The target was a NUDIX domain-containing protein, and its partner was a 66-residue minibinder. The site lay along an exposed edge of a target β-strand, flanked by helices and loops that offered a mix of hydrophobic and acidic side chains. Every structure and binding outcome described here was computed, and none was measured.

Target sequence: MTATTARCLIRDLDELLVEEVADPDEGRVYRPLGRDVRADESPEEAVREAFRETLGVDLSWVTVLGDYDGVRVFEASVDDSWLYDETGVTVYDPDTEETTRLAWLHVEDFEKYGEVLRPEGLLDDL

Starting binder sequence: SRRELVIYRVTVGDGALFFLLRLDDRGEIVIESVNSVAPDLTPEEIRAIMDEAIAENEPPLRELLQ

The predicted pose of the binder on its target:
């Protein structure tokens, strides 16, 4: 079985770096940054490229956390310290006019306060 | 509390420049740093790309930085 999507969780103590995403059924959900795995790349390569393409940063200490219904989730550290010093990051690409919103959310936001973490099952392994 | 960081991603060839932006105390756009994926560019070339990109996109950048 090959994962079709790969995502990578970055943690700082009890905070998780997550992407805010609109969901048709839930409204707002959060997920680790990642992307679909291309045919000629590994899931690990997909997450390294997702961070490079989105934030211009490299990952260290990449390890597998688990597989969730076709989504391979890794855990890693980011080499650049500036990411850990902000409450969030908005990435703007003028060519596509797209924004990507990343935020540090506390595990309790998901456990106690109703925010939704995807993929389903990931929160249980944290 | 900490301020939100805005990354302005500019495609250059088959790579990209990532300008890490913030507003200073006077409300001016400041380049915190520049990261690069791929192209070999001189500092002068990076400066030119930065100046043009910010000049062309200042209103949306200010909106994001507020």
């Amino acid at each position: 079985m090959t994962a079709t999507t790969a995502r990578c969780l970055i943690r700082d103590l009890d905070e998780l770096l997550v992407e805010e995403v609109a969901d048709p059924d839930e409204g707002r959900v959060y997920r680790p940054l990642g992307r679909d795995v291309r045919a000629d790349e590994s899931p690990e390569e997909a997450v390294r490229e997702a961070f490079r393409e989105t934030l211009g940063v490299d990952l260290s200490w990449v390890t597998v956390l688990g597989d969730y219904d076709g989504v391979r989730v890794f855990e890693a550290s980011v080499d650049d310290s500036w990411l850990y010093d902000e409450t969030g990051v908005t990435v703007y690409d003028p060519d596509t006019e797209e924004t990507t919103r990343l935020a540090w959310l506390h595990v309790e936001d998901f456990e106690k306060y109703g925010e939704v973490l995807r993929p389903e099952g990931l929160l249980d392994d944290l | 509390s900490r301020r939100e960081l805005v990354i302005y991603r500019v495609t250059v060839g088959d790579g990209a420049l990532f300008f890490l932006l913030r507003l200073d105390d006077r409300g001016e756009i400041v380049i915190e740093s520049v990261n690069s994926v791929a192209p070999d560019l001189t500092p002068e070339e990076i400066r030119a790309i930065m100046d043009e990109a910010i000049a062309e996109n200042e209103p949306p950048l200010r909106e994001l930085l507020q």

In the starting model, the binder's first strand paired with that edge, with L5, I7 and R9 forming backbone hydrogen bonds along the target's G88, T90 and Y92. From the binder's second strand, F18 rested on target residues E53 to G56 and L20 met the target's W82. The binder's helix laid L64 across the target's T90 and Y92. Each variant was made from the best design so far and compared with it.

The R2L variant was predicted to bind about as well as the start. In the binder's N-terminal loop, R2 had lain against the target's D85, E86 and T87, whereas leucine reached only T87. Giving up a positive charge beside two acidic residues had no clear cost, and the starting design stayed in place.

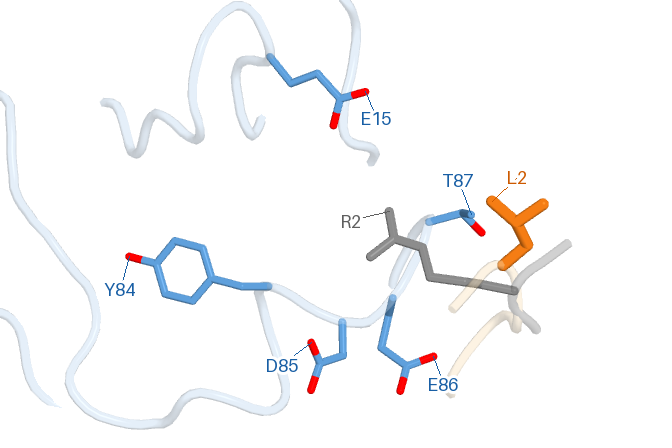
R2L with target residues E15, Y84, D85, E86 and T87, showing the old side chain in gray, the new one in orange and the target's residues in blue. Each close-up shows one of several predicted models, with close polar atoms joined by dashes; only those that persist from model to model count as bonds in the text.

P60V, in the binder's helix, made little difference in silico and was set aside. Proline had only grazed the target's Y92, while valine sat properly against the ring. The binder's E32 also came near the target's E86, a pairing of like charges that may have offset any benefit.

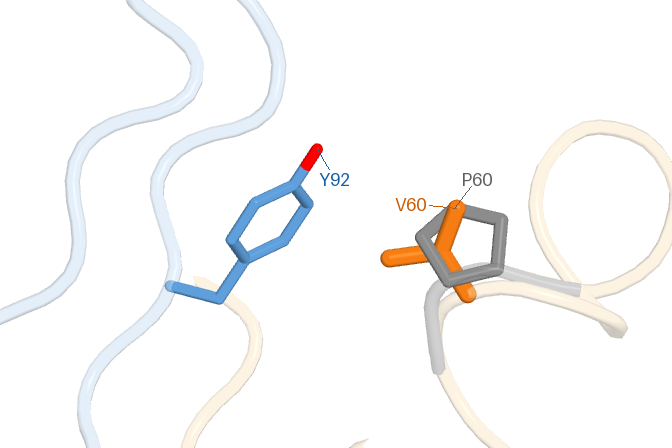
P60V beside the target's Y92.

With R2P, predicted binding stayed level. Like leucine, proline kept contact with the target's T87 and let go of D85 and E86. A more constrained backbone here brought no evident advantage, so R2 remained.

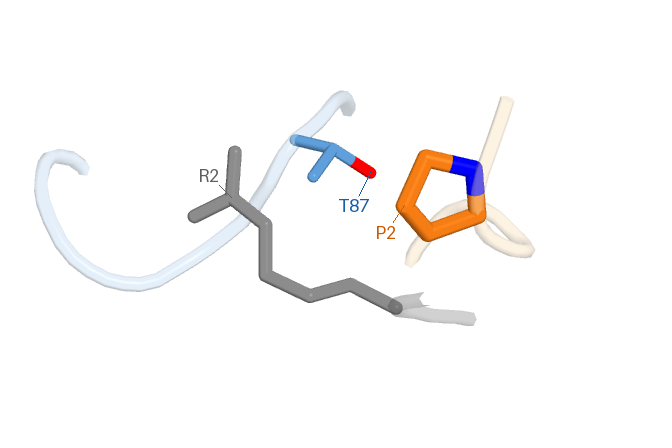
R2P near the target's T87, with the old binder superimposed on the new pose.

L20I performed on a par with the start in silico and was not kept. Either isomer could lean on the target's W82 from the binder's second strand. A hydrogen bond also appeared between the binder's T11 and the target's D95, without lifting the design as a whole.

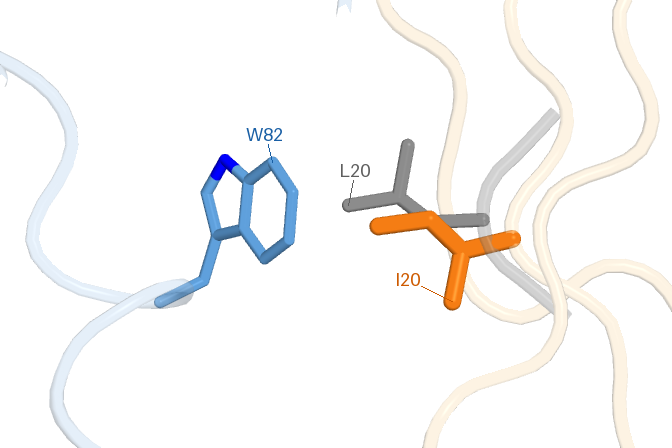
L20I next to the target's W82.

P60F left predicted binding essentially unchanged. Phenylalanine engaged the target's Y92 more fully than proline had, as valine did earlier. Since neither replacement helped, extra contact from this helix position seemed to be worth little, and the proline stayed.

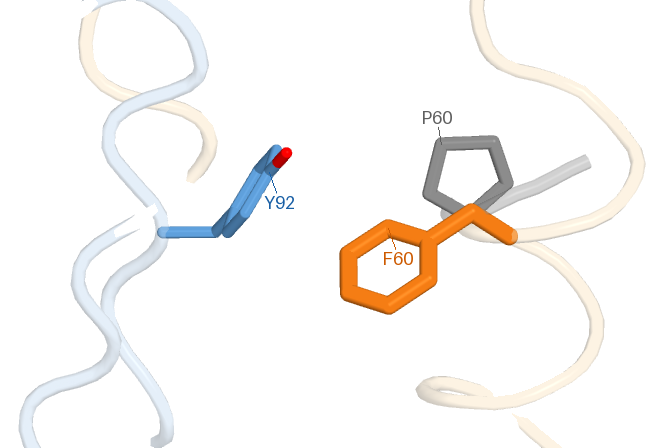
P60F alongside the target's Y92.

The R2N variant roughly matched the start in silico and was also left behind. Asparagine made no lasting contact with the target, while the binder's R22 formed a salt bridge with the target's E86. That may have compensated, although three very different replacements for R2 had now been tolerated.

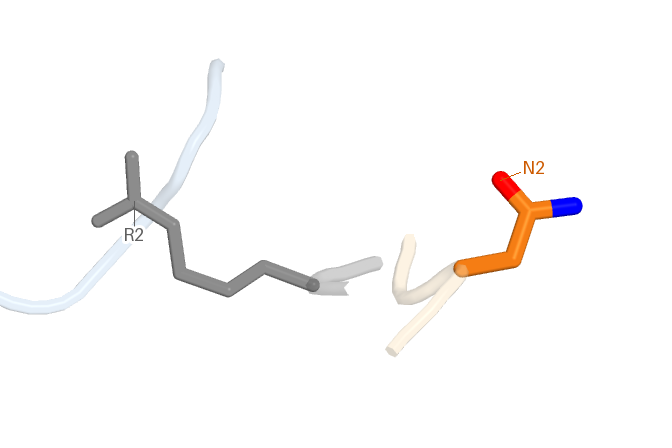
R2N, with the old binder overlaid on the new pose and no target residue near enough to show.

L20V was predicted to bind neither better nor worse. Valine is a carbon shorter than leucine, yet it still reached the target's W82. The broad tryptophan ring apparently accepted several aliphatic shapes, and L20 was retained.

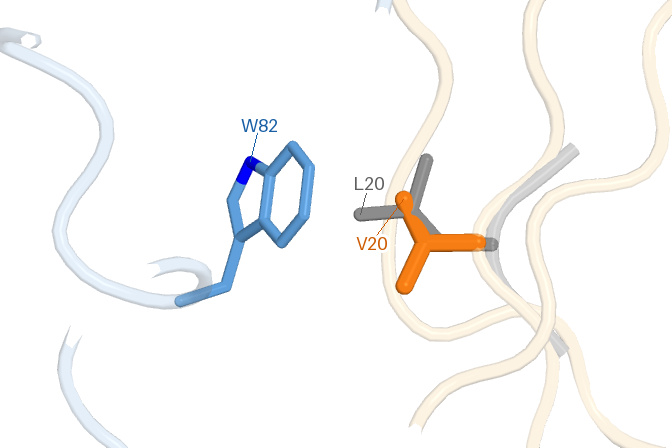
L20V with the target's W82.

F18V underperformed in silico and was dropped. Phenylalanine had covered the target's E53, T54, L55 and G56, where a helix gives way to a loop. With valine, the binder could not be placed reliably on the target, so there were no new contacts to interpret. A short, branched side chain probably could not span the surface that the flat ring had covered.

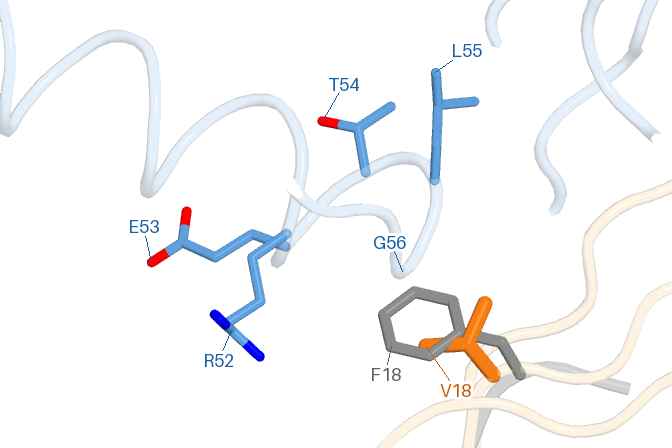
F18V with target residues R52, E53, T54, L55 and G56.

V6Y was predicted to bind worse, leaving the start as the best design so far. V6 sat in the binder's pairing strand and only brushed the target's T90, but the tyrosine variant had no dependable binding arrangement. A bulky ring may have crowded the seam between the two strands, though an uncertain model could not confirm this.

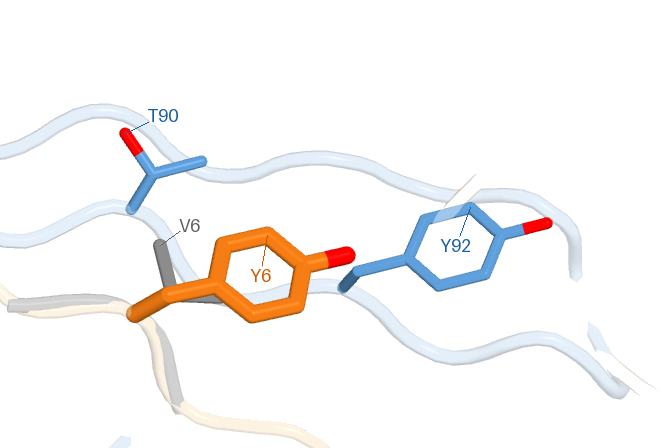
V6Y near the target's T90 and Y92.

Y8L outperformed the start in silico by a wide margin and became the best design so far. On the binder's first strand, tyrosine had contacted the target's Y92 and P94, and leucine kept only P94. Elsewhere, however, the binder's N57 settled against the target's Y92, its T11 hydrogen-bonded to the target's D95, and its R22 formed a salt bridge with the target's E86.

The smaller side chain plausibly made room for the binder's helix to approach Y92 on the target. The T11 and R22 contacts had each appeared before in variants with no predicted gain, so neither seemed sufficient alone. L8 was carried forward.

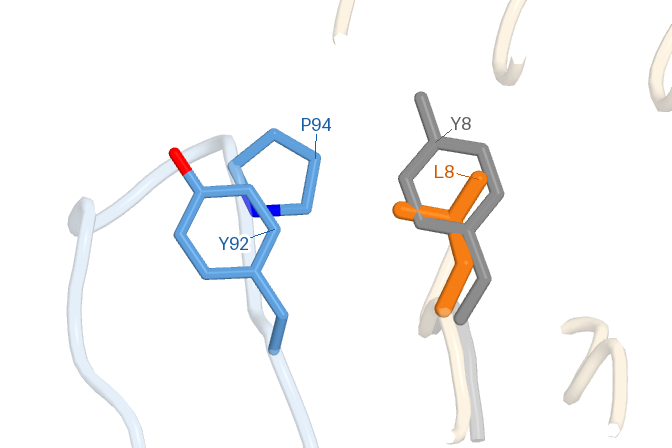
Y8L beside the target's Y92 and P94.

Added to the Y8L design, F18Y was predicted to bind worse and was not kept. Tyrosine covered the same target stretch from E53 to G56 and added hydrogen bonds to the backbone of the target's R52 and E53. Those bonds may not have repaid the cost of stripping water from the hydroxyl. Together with F18V, this suggested a preference for a large, nonpolar ring.

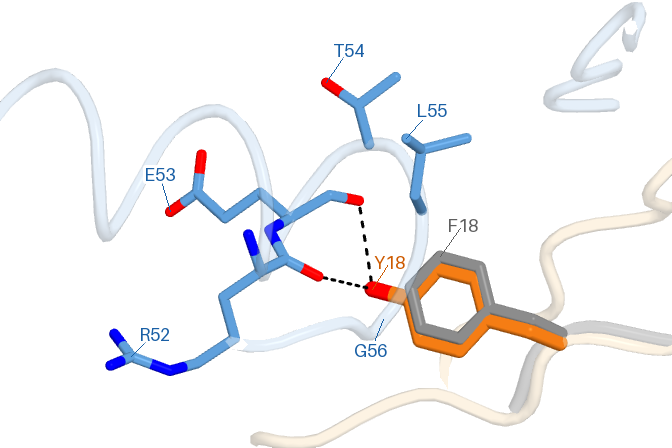
F18Y against the target stretch from R52 to G56.

I7Y underperformed badly in silico, so I7 stayed. Isoleucine had nestled among the target's W82, V89 and V91 while its backbone paired with T90 and Y92. Tyrosine kept all of that, and also touched the target's L55 and hydrogen-bonded to its backbone. The binder's R9 gained contact with the target's D93, but its R22 lost the salt bridge to E86. The contacts alone did not explain so large a drop, and one possibility was that the long, polar-tipped ring strained a hydrophobic pocket suited to isoleucine.

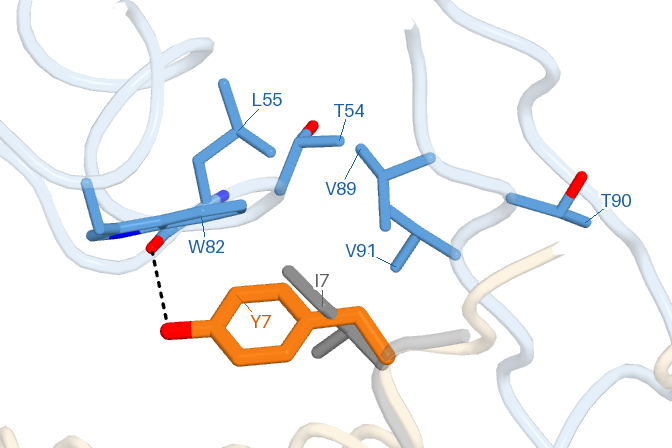
I7Y among the target's T54, L55, W82, V89, T90 and V91.

R22Y had no appreciable effect on predicted binding and was not adopted. The arginine on the binder's second strand had paired with the target's E86, and tyrosine found no stable partner. The salt bridge thus appeared dispensable, as charge pairs exposed to water often are, which also made its loss an unlikely explanation for I7Y.

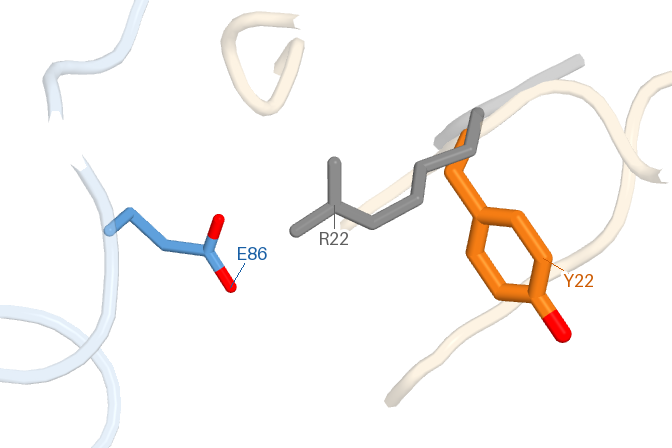
R22Y with the target's E86.

The L64T variant was predicted to bind far worse and was discarded. From the binder's helix, leucine had stretched across the target's T90, Y92 and T99, whereas threonine reached only T90. The loss of hydrophobic coverage was a likely cause, perhaps compounded by threonine's lower tendency to form a helix.

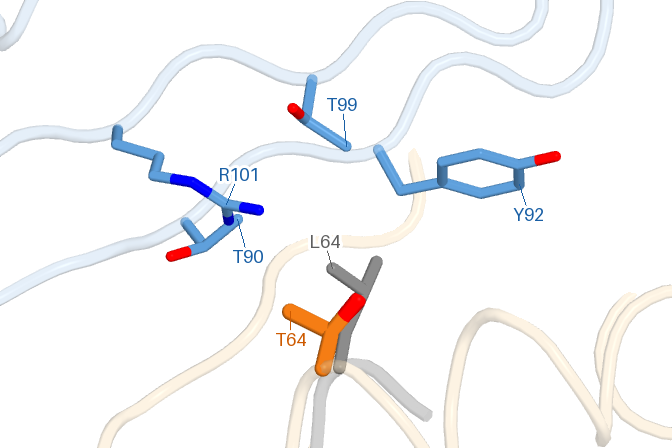
L64T facing the target's T90, Y92, T99 and R101.

S33G outperformed the Y8L design in silico, making Y8L/S33G the best design so far. Neither serine nor glycine at this position in the binder's third strand held a contact with the target. Farther along the chain, the binder's N35 gained a hydrogen bond to the backbone of the target's L55, and its V37 met the target's G56. The binder's R9 also lay more closely against the target's D93. The effect was presumably indirect, with glycine's flexibility perhaps letting the strand adjust toward the target.

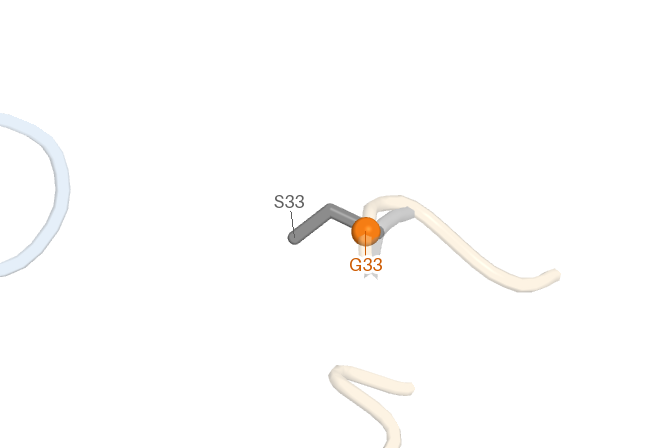
S33G, with no target residue close enough to be drawn.

Predicted binding was much the same with P39V, which was not carried forward. This binder loop position stayed clear of the target with either residue. Contacts from the binder's L5 to the target's V89 and from its R9 to the target's D93 loosened without evident cost.

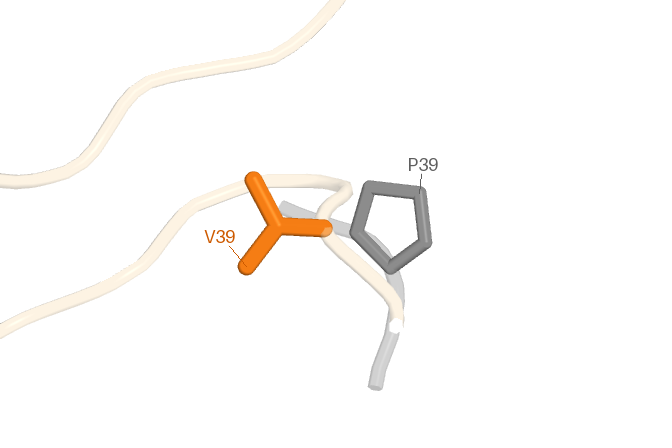
P39V, shown without target residues because none lay nearby.

R9K came out about even in silico. Lysine reproduced arginine's interactions with the target: the backbone pairing with Y92, a hydrogen bond to the backbone of E53, and both close contact and a salt bridge with D93. Either long, positively charged side chain seemed to serve, and R9 was kept.

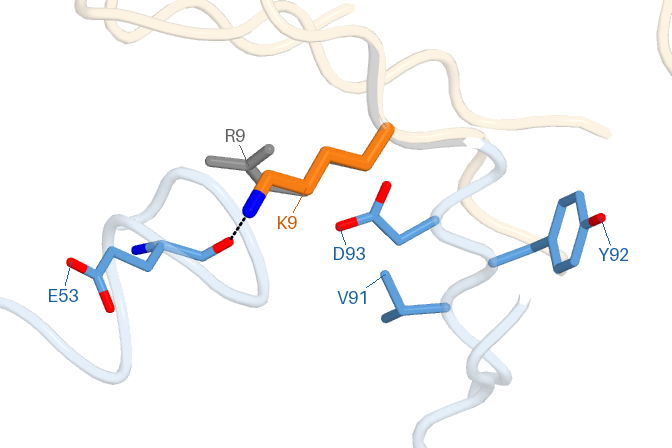
R9K with the target's E53, V91, Y92 and D93.

E4P was predicted to bind better and joined Y8L/S33G in the best design so far. Glutamate, in the loop just before the binder's first strand, had hydrogen-bonded to the target's T90. Proline made no persistent contact, and the binder's V37 also lost touch with the target's G56, so the contacts did not account for the gain. Proline may have steadied the entry to the strand, or removing a negative charge may have helped near an acidic target surface.

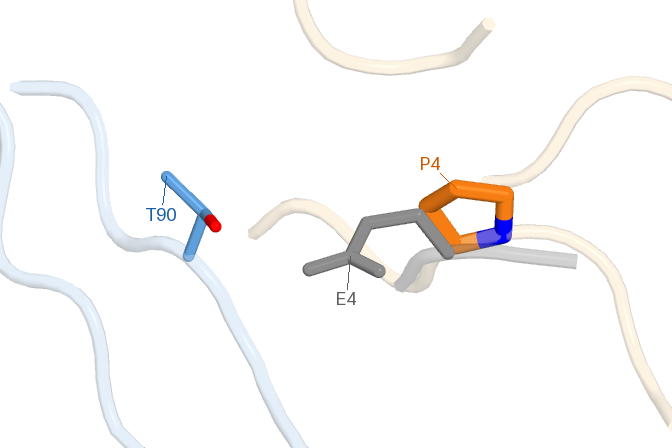
E4P near the target's T90.

V6Q underperformed sharply in silico and was rejected. Glutamine pressed against the target's T90, which valine had only skimmed, and the surrounding contacts shifted. The binder's P4 now touched the target's G88 and V89, while its L5 gained a backbone hydrogen bond with G88 and lost contact with V89. In the binder's helix, N57 parted from the target's Y92 and L64 from its T90. As with tyrosine at this position, the larger side chain probably lacked room, and here it may have pushed the helix away.

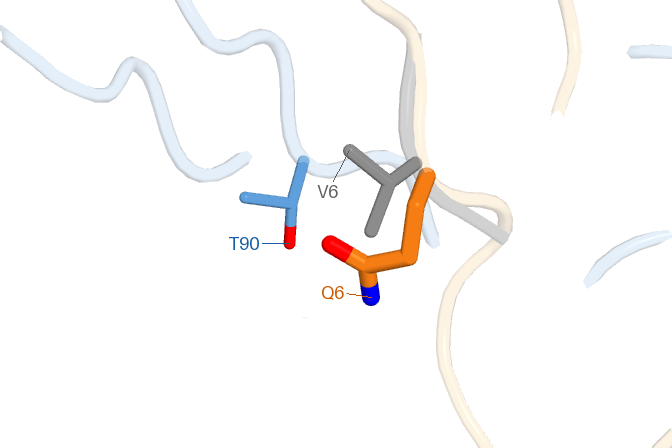
V6Q beside the target's T90.

The best design overall was E4P/Y8L/S33G. It was predicted to bind far better than the start, and its interface was modelled with confidence.

Final binder sequence: SRRPLVILRVTVGDGALFFLLRLDDRGEIVIEGVNSVAPDLTPEEIRAIMDEAIAENEPPLRELLQ

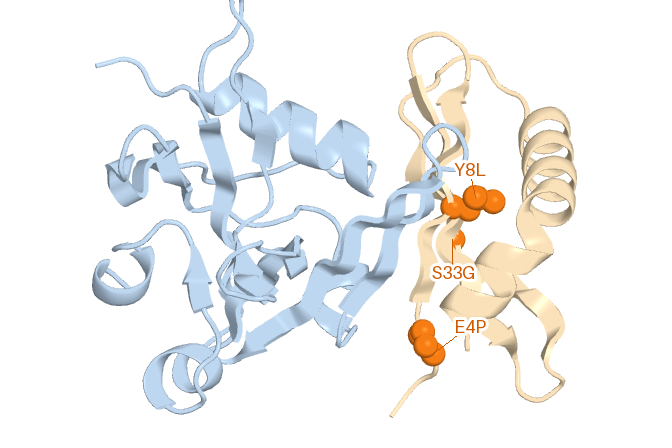
The whole final complex, with the target in pale blue, the binder in pale orange and the E4P/Y8L/S33G changes as orange spheres.

For this target, the predictions favored a binder strand paired with the target's T90 and Y92 through the backbones of binder positions 5, 7 and 9, with well-fitted hydrophobic side chains around it. On one face, the binder's L5 and I7 met the target patch around W82 and V89, supported by leucine, isoleucine or valine at position 20, while F18 covered target residues E53 to G56. On the other face, the models preferred a small valine at binder position 6, leucine over tyrosine at 8 beside the target's P94, and leucine at 64 spanning the target's T90, Y92 and T99. Arginine and lysine both suited binder position 9. Proline at 4 and glycine at 33 helped without steadily touching the target, and positions 2, 22, 39 and 60 tolerated the replacements tried.

The predictions argued against larger or more polar side chains at binder positions 6 and 7, against shrinking the ring at 18 or adding a hydroxyl to it, and against a short polar residue at 64. Extra hydrogen bonds and salt bridges were no guarantee of better predicted binding, which appeared to depend more on side chains of the right size around the paired strands.